Side-chain replacements in a minibinder for ribosomal protein uL22

The starting design is a 94-residue minibinder, modelled with its first helix against a helical face of bacterial uL22, a protein of the large ribosomal subunit. All structures and outcomes here come from computational prediction and assessment of the interface, not from measurement.

Target sequence: MSEQITSAKATAKTVRIAPRKVRLVVDLIRGKHISEAISILKFTPRGASPVVEKVLMSAIANAEHNFDLDVESLYVTEAYVNEGPTMKRYRPRARGSASPINKRTSHITIVVSEKEEA

Starting binder: GEAYVELSKGAAALVLYLLQARKLYFIGTEVGSIMIVRYPLSMDRLVQRLAEIAERVMRELRRTRDRREQRRIQKEGMREMRRLIEEYERERRQ

This is the structural model for those sequences.
Amino acid sequence: MSEQITSAKATAKTVRIAPRKVRLVVDLIRGKHISEAISILKFTPRGASPVVEKVLMSAIANAEHNFDLDVESLYVTEAYVNEGPTMKRYRPRARGSASPINKRTSHITIVVSEKEEA
Amino acid sequence: GEAYVELSKGAAALVLYLLQARKLYFIGTEVGSIMIVRYPLSMDRLVQRLAEIAERVMRELRRTRDRREQRRIQKEGMREMRRLIEEYERERRQ
Repeated sequence: MSEQITSAKATAKTVRIAPRKVRLVVDLIRGKHISEAISILKFTPRGASPVVEKVLMSAIANAEHNFDLDVESLYVTEAYVNEGPTMKRYRPRARGSASPINKRTSHITIVVSEKEEA
Repeated sequence: GEAYVELSKGAAALVLYLLQARKLYFIGTEVGSIMIVRYPLSMDRLVQRLAEIAERVMRELRRTRDRREQRRIQKEGMREMRRLIEEYERERRQ
């Protein structure tokens, strides 16, 4: 009795984009068929769109290559962002003092699954 | 300008995934149960050939209930589509 795998996922860790900004893009594709999700990401002019696109494409490749799922039947069934570590950077200033710069990071997970018809 | 083609959602998934993996330009819009895929007119010949293969694959998948056979049909169709894209990319570099 082999277990039937119906989903695949990909995660990008410690992406140097704030979680709130990434969520704006991820929310657009949650629940969509991958044909639509790919198109949305291609033409959403946000800084997070290319990285979310990469994660989506990796999830689809995993589904196709590793689990032999039917690509034509895939939906973005889960898409979420967790906070990653905050990175501090210091920028030199003319008066000899540095000012801190806090750079939020994100962990991006996209799951694609063969979805039952409603 | 631009051209377009109407595809079932499954066929569109195959076409869009393969084209996006090669960073080729496309736009897909859902209208009811189909996808309208828009693309540069210069790609019309390629996209029409891909669409024909993808819809043939979808028809064959509907006729087959064996999951193993369905996956084989999809993989063979995608391999054929990949070869067409590779051919297009070679011609463009000249």

The binder's first helix sets Ala13, Leu16, Tyr17 and Gln20 against a largely hydrophobic surface that includes target Ile34, Ile38, Met57 and Ile60. Its strands reach target Ser35, Glu36 and Phe43, while its second and third helices meet an acidic loop carrying target Asp68, Asp70 and Glu72. Each step makes replacements in the baseline, the best binder so far.

1. Problem: Gln74, in the third helix, rests against target Asp70 and Val71 and hydrogen-bonds to the latter's backbone. What happens with phenylalanine in place of Gln74? Solution: The variant ranks lower, and no reliable pose emerges. Phenylalanine cannot supply that hydrogen bond, which may explain the drop.

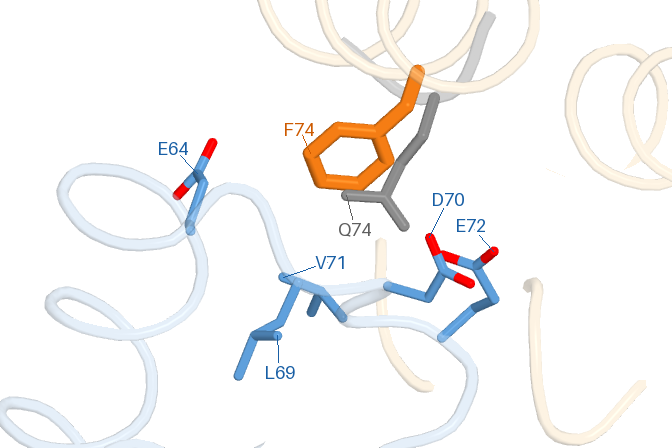
Phenylalanine (orange) in place of Gln74 (gray), with target residues in blue, including Asp70 and Val71. In every panel, a dashed line is a polar contact in that particular model; some don't hold up in repeat predictions, and the text doesn't count them.

2. Problem: Gln70, also in the third helix, only grazes target Asp70. How does arginine in place of Gln70 fare? Solution: It ranks far higher and becomes the baseline. Arg70 forms salt bridges with target Asp70 and Glu72, while binder Arg67 gives up its bridge to Asp70 and meets target Gln4. A long, positive side chain appears well suited to this acidic loop.

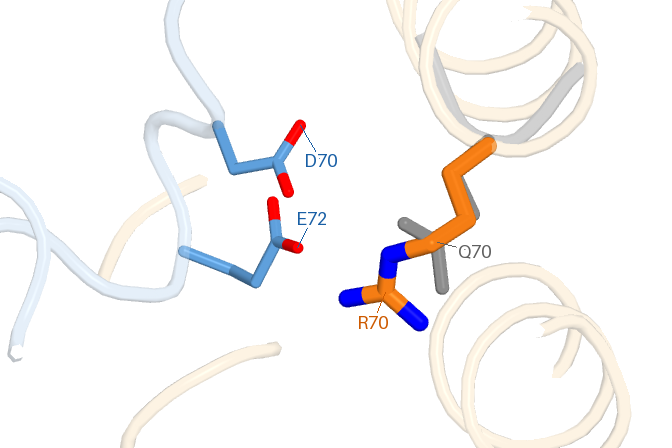
Arginine in place of Gln70, with target Asp70 and Glu72.

3. Problem: Gly10, in the first helix, has faint contact with target His33 and Glu72. What does serine in place of Gly10 do? Solution: This design ranks lower. Serine hydrogen-bonds to the backbone of target Glu72, but binder Arg70 loses its bridge to that residue, and binder Gln74 loses its backbone bonds to target Leu69 and Val71. The new bond seems to cost more than it returns.

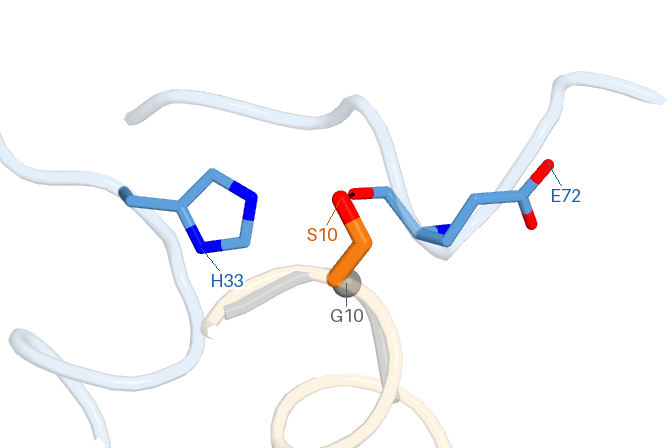
Serine in place of Gly10, with target His33 and Glu72.

4. Problem: Tyr17, in the first helix, lies against target Met57 and Ile60 and hydrogen-bonds to target Glu64. What follows from alanine in place of Tyr17? Solution: The variant ranks far lower, with no dependable binding arrangement. A methyl group presumably leaves the hydrophobic patch uncovered, and it offers no hydrogen bond.

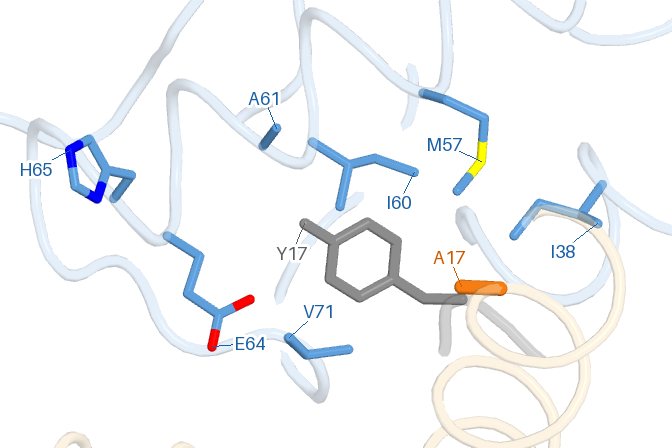
Alanine in place of Tyr17, with target Met57, Ile60 and Glu64.

5. Problem: Ala13, in the first helix, nestles against target Ile34 and Glu72. How about aspartate in place of Ala13? Solution: It ranks far lower, and the binder's placement becomes uncertain. A negative charge is probably unwelcome between a hydrophobic side chain and another acid.

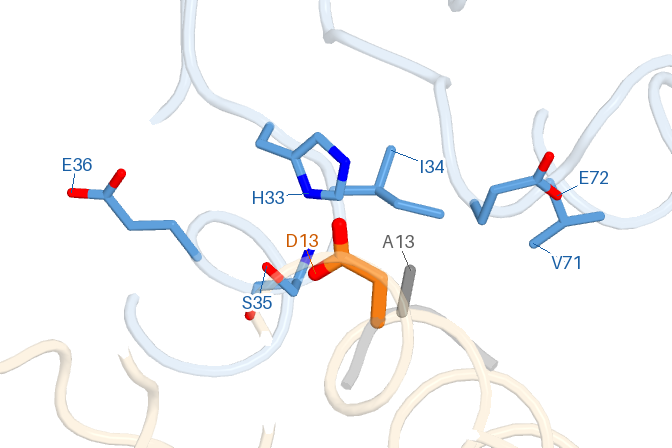
Aspartate in place of Ala13, laid onto the baseline pose, with target Ile34 and Glu72.

6. Problem: Glu30, in the second strand, touches target Glu36, which carries the same charge. What comes of proline in place of Glu30? Solution: The design ranks higher and is carried forward. Proline keeps the contact, and binder Arg71 gains a salt bridge with target Asp68. Relief of charge repulsion is a likely reason, though proline's rigidity could contribute.

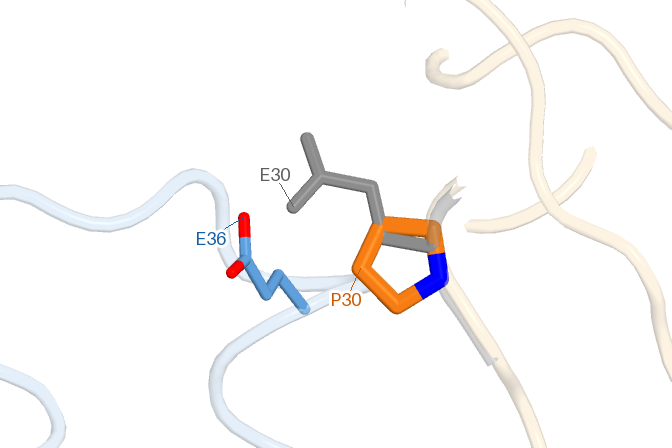
Proline in place of Glu30, with target Glu36.

7. Problem: Glu55, in the second helix, has no lasting contact with the target. Does arginine in place of Glu55 matter? Solution: The ranking is essentially unchanged, so the baseline stays. Arginine finds no steady partner either. A few contacts shift elsewhere, but this position seems too remote for its charge to count.

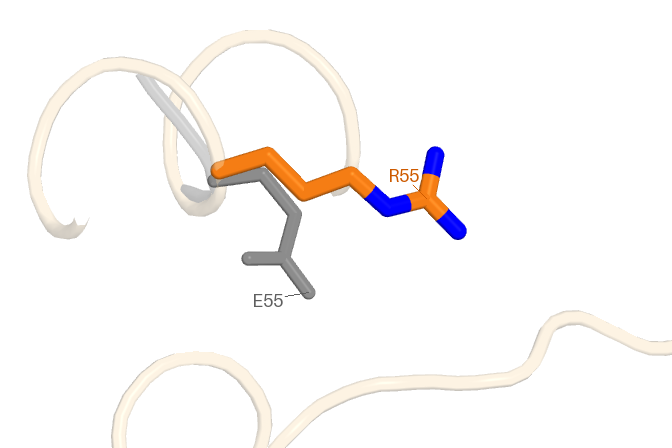
Arginine in place of Glu55, with no target residue close enough to draw.

8. Problem: Binder Tyr17 combines packing against target Met57 and Ile60 with a hydrogen bond to target Glu64. What happens with asparagine in place of Tyr17? Solution: This variant ranks far lower and cannot be placed with confidence. Asparagine can hydrogen-bond, but is probably too short and polar to stand in for the ring.

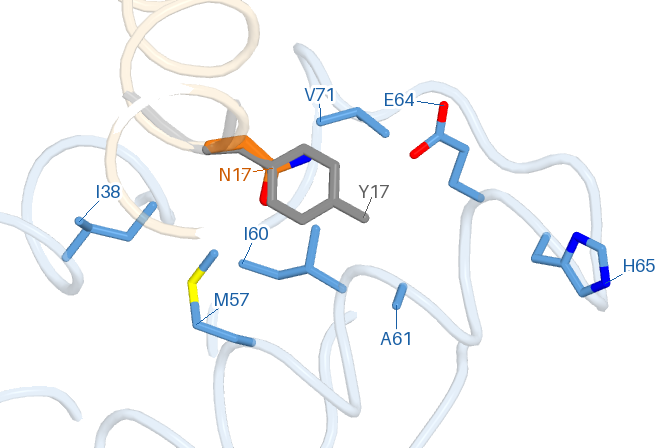
Asparagine in place of Tyr17, with target Met57, Ile60 and Glu64.

9. Problem: Lys9, in the first helix, brushes target His33, Ser35 and Glu36. How does isoleucine in place of Lys9 compare? Solution: It ranks far lower, without a trustworthy pose. Such light contacts do not explain so large a fall, although losing a positive charge near target Glu36 may play a part.

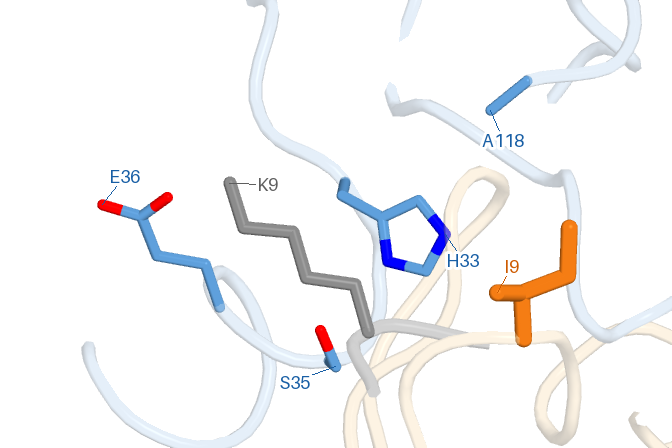
Isoleucine in place of Lys9, laid onto the baseline pose, with target His33, Ser35 and Glu36.

10. Problem: In the first helix, Ala13 touches target Ile34 and Glu72, while Val15 has no regular target partner. What about isoleucine in place of Ala13 together with leucine in place of Val15? Solution: The pair ranks far lower and yields no convincing pose. Crowding at position 13 is plausible, but the two effects cannot be separated.

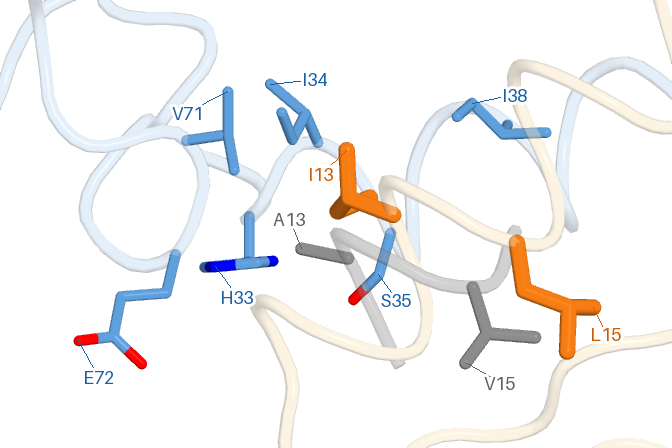
Isoleucine in place of Ala13 and leucine in place of Val15, with target Ile34, Ile38 and Glu72.

11. Problem: Binder Arg70 forms salt bridges with target Asp70 and Glu72. What does leucine in place of Arg70 bring? Solution: The result ranks far lower. Leucine makes no sustained target contact. Binder Arg67, Arg71 and Gln74 each lose an interaction too, though binder Lys9 and Tyr17 each gain one. Removing the charge seems to loosen the third helix from the acidic loop.

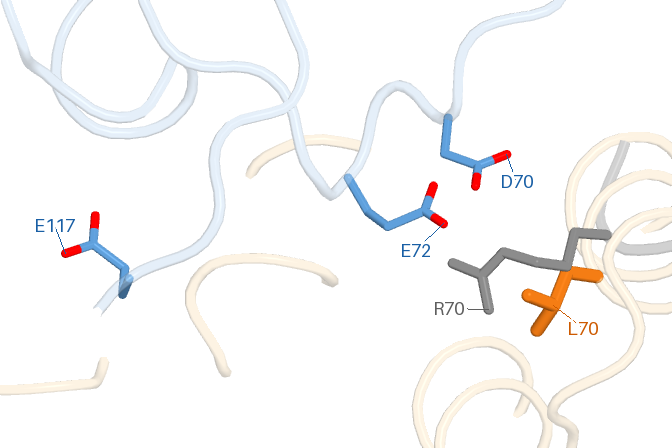
Leucine in place of Arg70, with target Asp70 and Glu72.

12. Problem: Leu24, in a binder loop, just reaches target Lys42. How does tyrosine in place of Leu24 do? Solution: It ranks far lower. Tyrosine finds no stable contact, and binder Leu14 parts from target Glu72. These small changes leave the size of the drop unexplained.

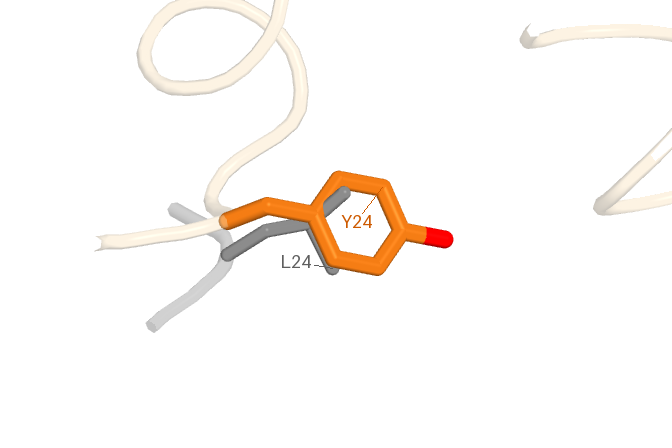
Tyrosine in place of Leu24, with no target residue close enough to draw.

13. Problem: Binder Tyr17 meets target Met57, Ile60 and Glu64, and binder Gln74 bonds to the backbone of target Leu69 and Val71. What results from tryptophan in place of Tyr17 plus phenylalanine in place of Gln74? Solution: Together they rank far lower. Tryptophan spreads across target Met57, Ile60, Ala61, Glu64 and Val71, and phenylalanine touches the last two. However, both positions lose their hydrogen bonds, and binder Ala13, Leu14 and Arg67 lose packing. Bulk apparently cannot compensate, though this step does not show each replacement's share.

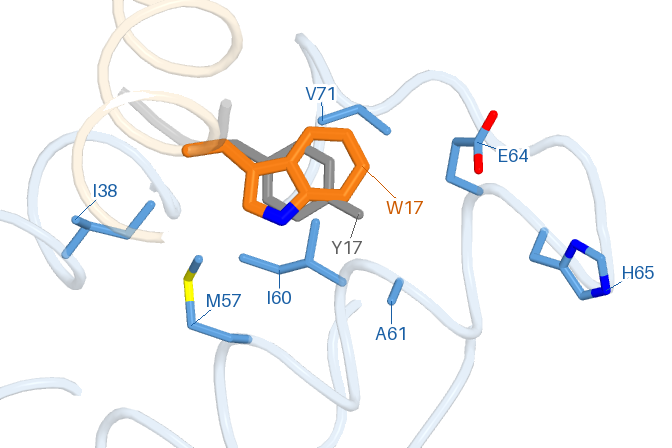
Tryptophan in place of Tyr17, with target Met57, Ile60, Ala61, Glu64 and Val71.

14. Problem: Tyr25, in a binder loop, skims target Lys42, and Met58, in the second helix, leans on target Glu72. What happens with proline in place of Tyr25 and valine in place of Met58? Solution: The design ranks higher, and both replacements join the baseline. Each keeps much the same contact. Binder Leu16 gains packing with target Ile38, while binder Ala13 and Met78 each lose a contact. Proline might steady the loop, but the contacts give no clear explanation, and neither replacement can be credited alone.

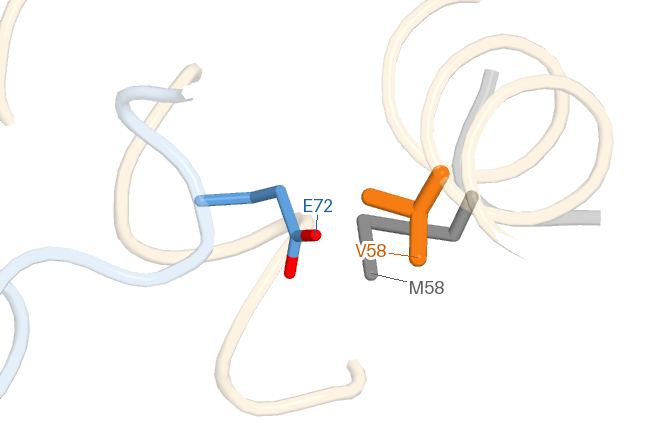
Valine in place of Met58, with target Glu72.

15. Problem: Binder Tyr17 now lies against target Met57, Ile60 and Glu64, still hydrogen-bonding to the last. How does isoleucine in place of Tyr17 fare? Solution: It ranks lower. Isoleucine holds only target Ile60, and binder Val58 loses touch with target Glu72. Hydrophobicity alone seems insufficient without tyrosine's reach and hydroxyl.

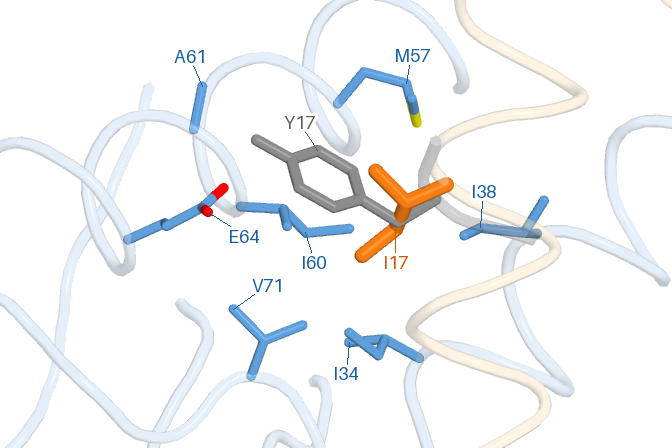
Isoleucine in place of Tyr17, with target Met57, Ile60 and Glu64.

16. Problem: Arg67, in the third helix, forms a salt bridge with target Glu114. What is the effect of lysine in place of Arg67? Solution: The two designs rank about level, and the baseline keeps arginine. Lysine only lightly contacts target Phe67, Asp68, Leu69 and Glu114, suggesting that this bridge is dispensable, at least while the positive charge remains.

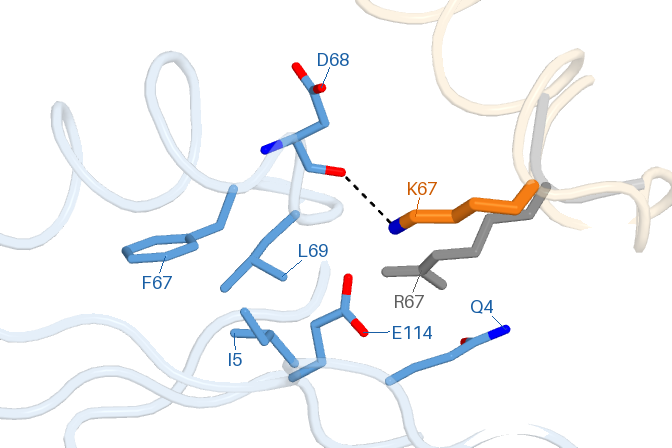
Lysine in place of Arg67, with target Phe67, Asp68, Leu69 and Glu114.

17. Problem: Gln20, in the first helix, sits against target Ile38, Glu53 and Met57 and hydrogen-bonds to target Lys42 and Glu53. What follows from proline in place of Gln20? Solution: The variant ranks far lower. Proline keeps none of these contacts, and binder Leu24, Phe26 and Val58 also lose interactions, despite packing gains elsewhere. Besides removing the amide, proline probably distorts the helix and the loop after it.

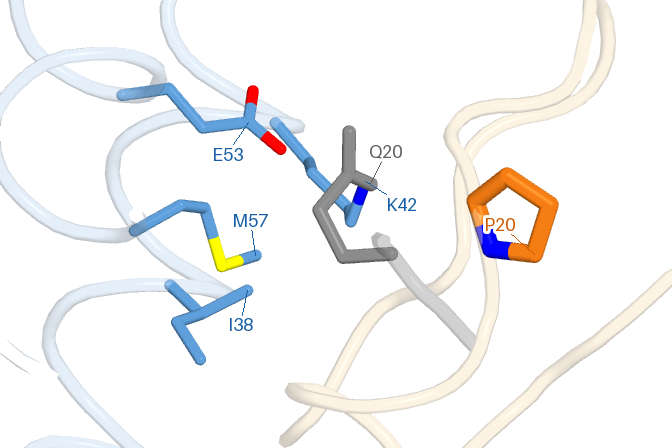
Proline in place of Gln20, with target Ile38, Lys42, Glu53 and Met57.

18. Problem: In the current baseline, binder Arg70 forms a salt bridge with target Asp70. How does tyrosine in place of Arg70 compare? Solution: It ranks lower. Tyrosine makes only glancing contact with that aspartate, although binder Ala13 regains target Glu72. As with leucine, the missing positive charge is the likely cause.

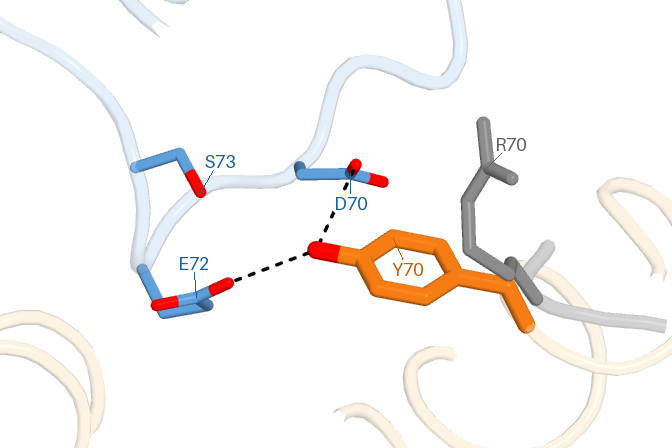
Tyrosine in place of Arg70, with target Asp70, Glu72 and Ser73.

The best design is the one from step 14, with arginine in place of Gln70, proline in place of both Glu30 and Tyr25, and valine in place of Met58. It ranks far higher than the start, and its interface is predicted with confidence.

Final binder: GEAYVELSKGAAALVLYLLQARKLPFIGTPVGSIMIVRYPLSMDRLVQRLAEIAERVVRELRRTRDRRERRRIQKEGMREMRRLIEEYERERRQ

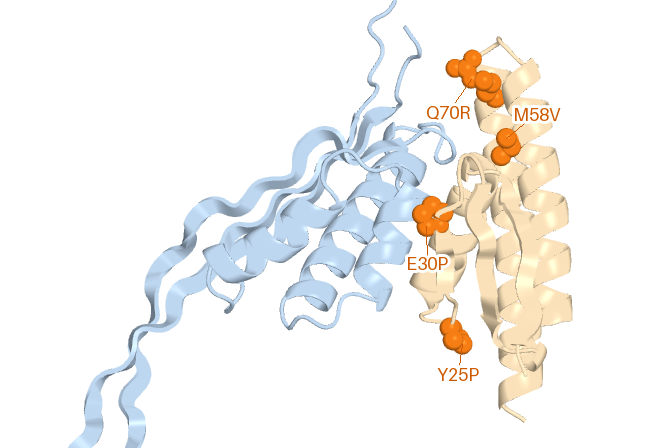
The final complex, with the target pale blue, the binder pale orange and side chains that differ from the start as orange spheres.

Against uL22, the predictions favor a first helix that combines packing with hydrogen bonds: tyrosine at 17 for target Met57, Ile60 and Glu64, glutamine at 20 for target Ile38, Lys42 and Glu53, and small residues at 10 and 13. Facing the target's acidic loop, they favor arginine at 70 for its charge and glutamine at 74 for its bonds to the backbone. Beside target Glu36, they prefer neutral proline at 30 to glutamate.

The predictions disfavor an acid at binder position 13, proline at 20, and trading the polar groups at 17, 70 or 74 for hydrophobic bulk. They also favor keeping binder Lys9 and Leu24, whose light contacts are a poor guide to how much a replacement can cost.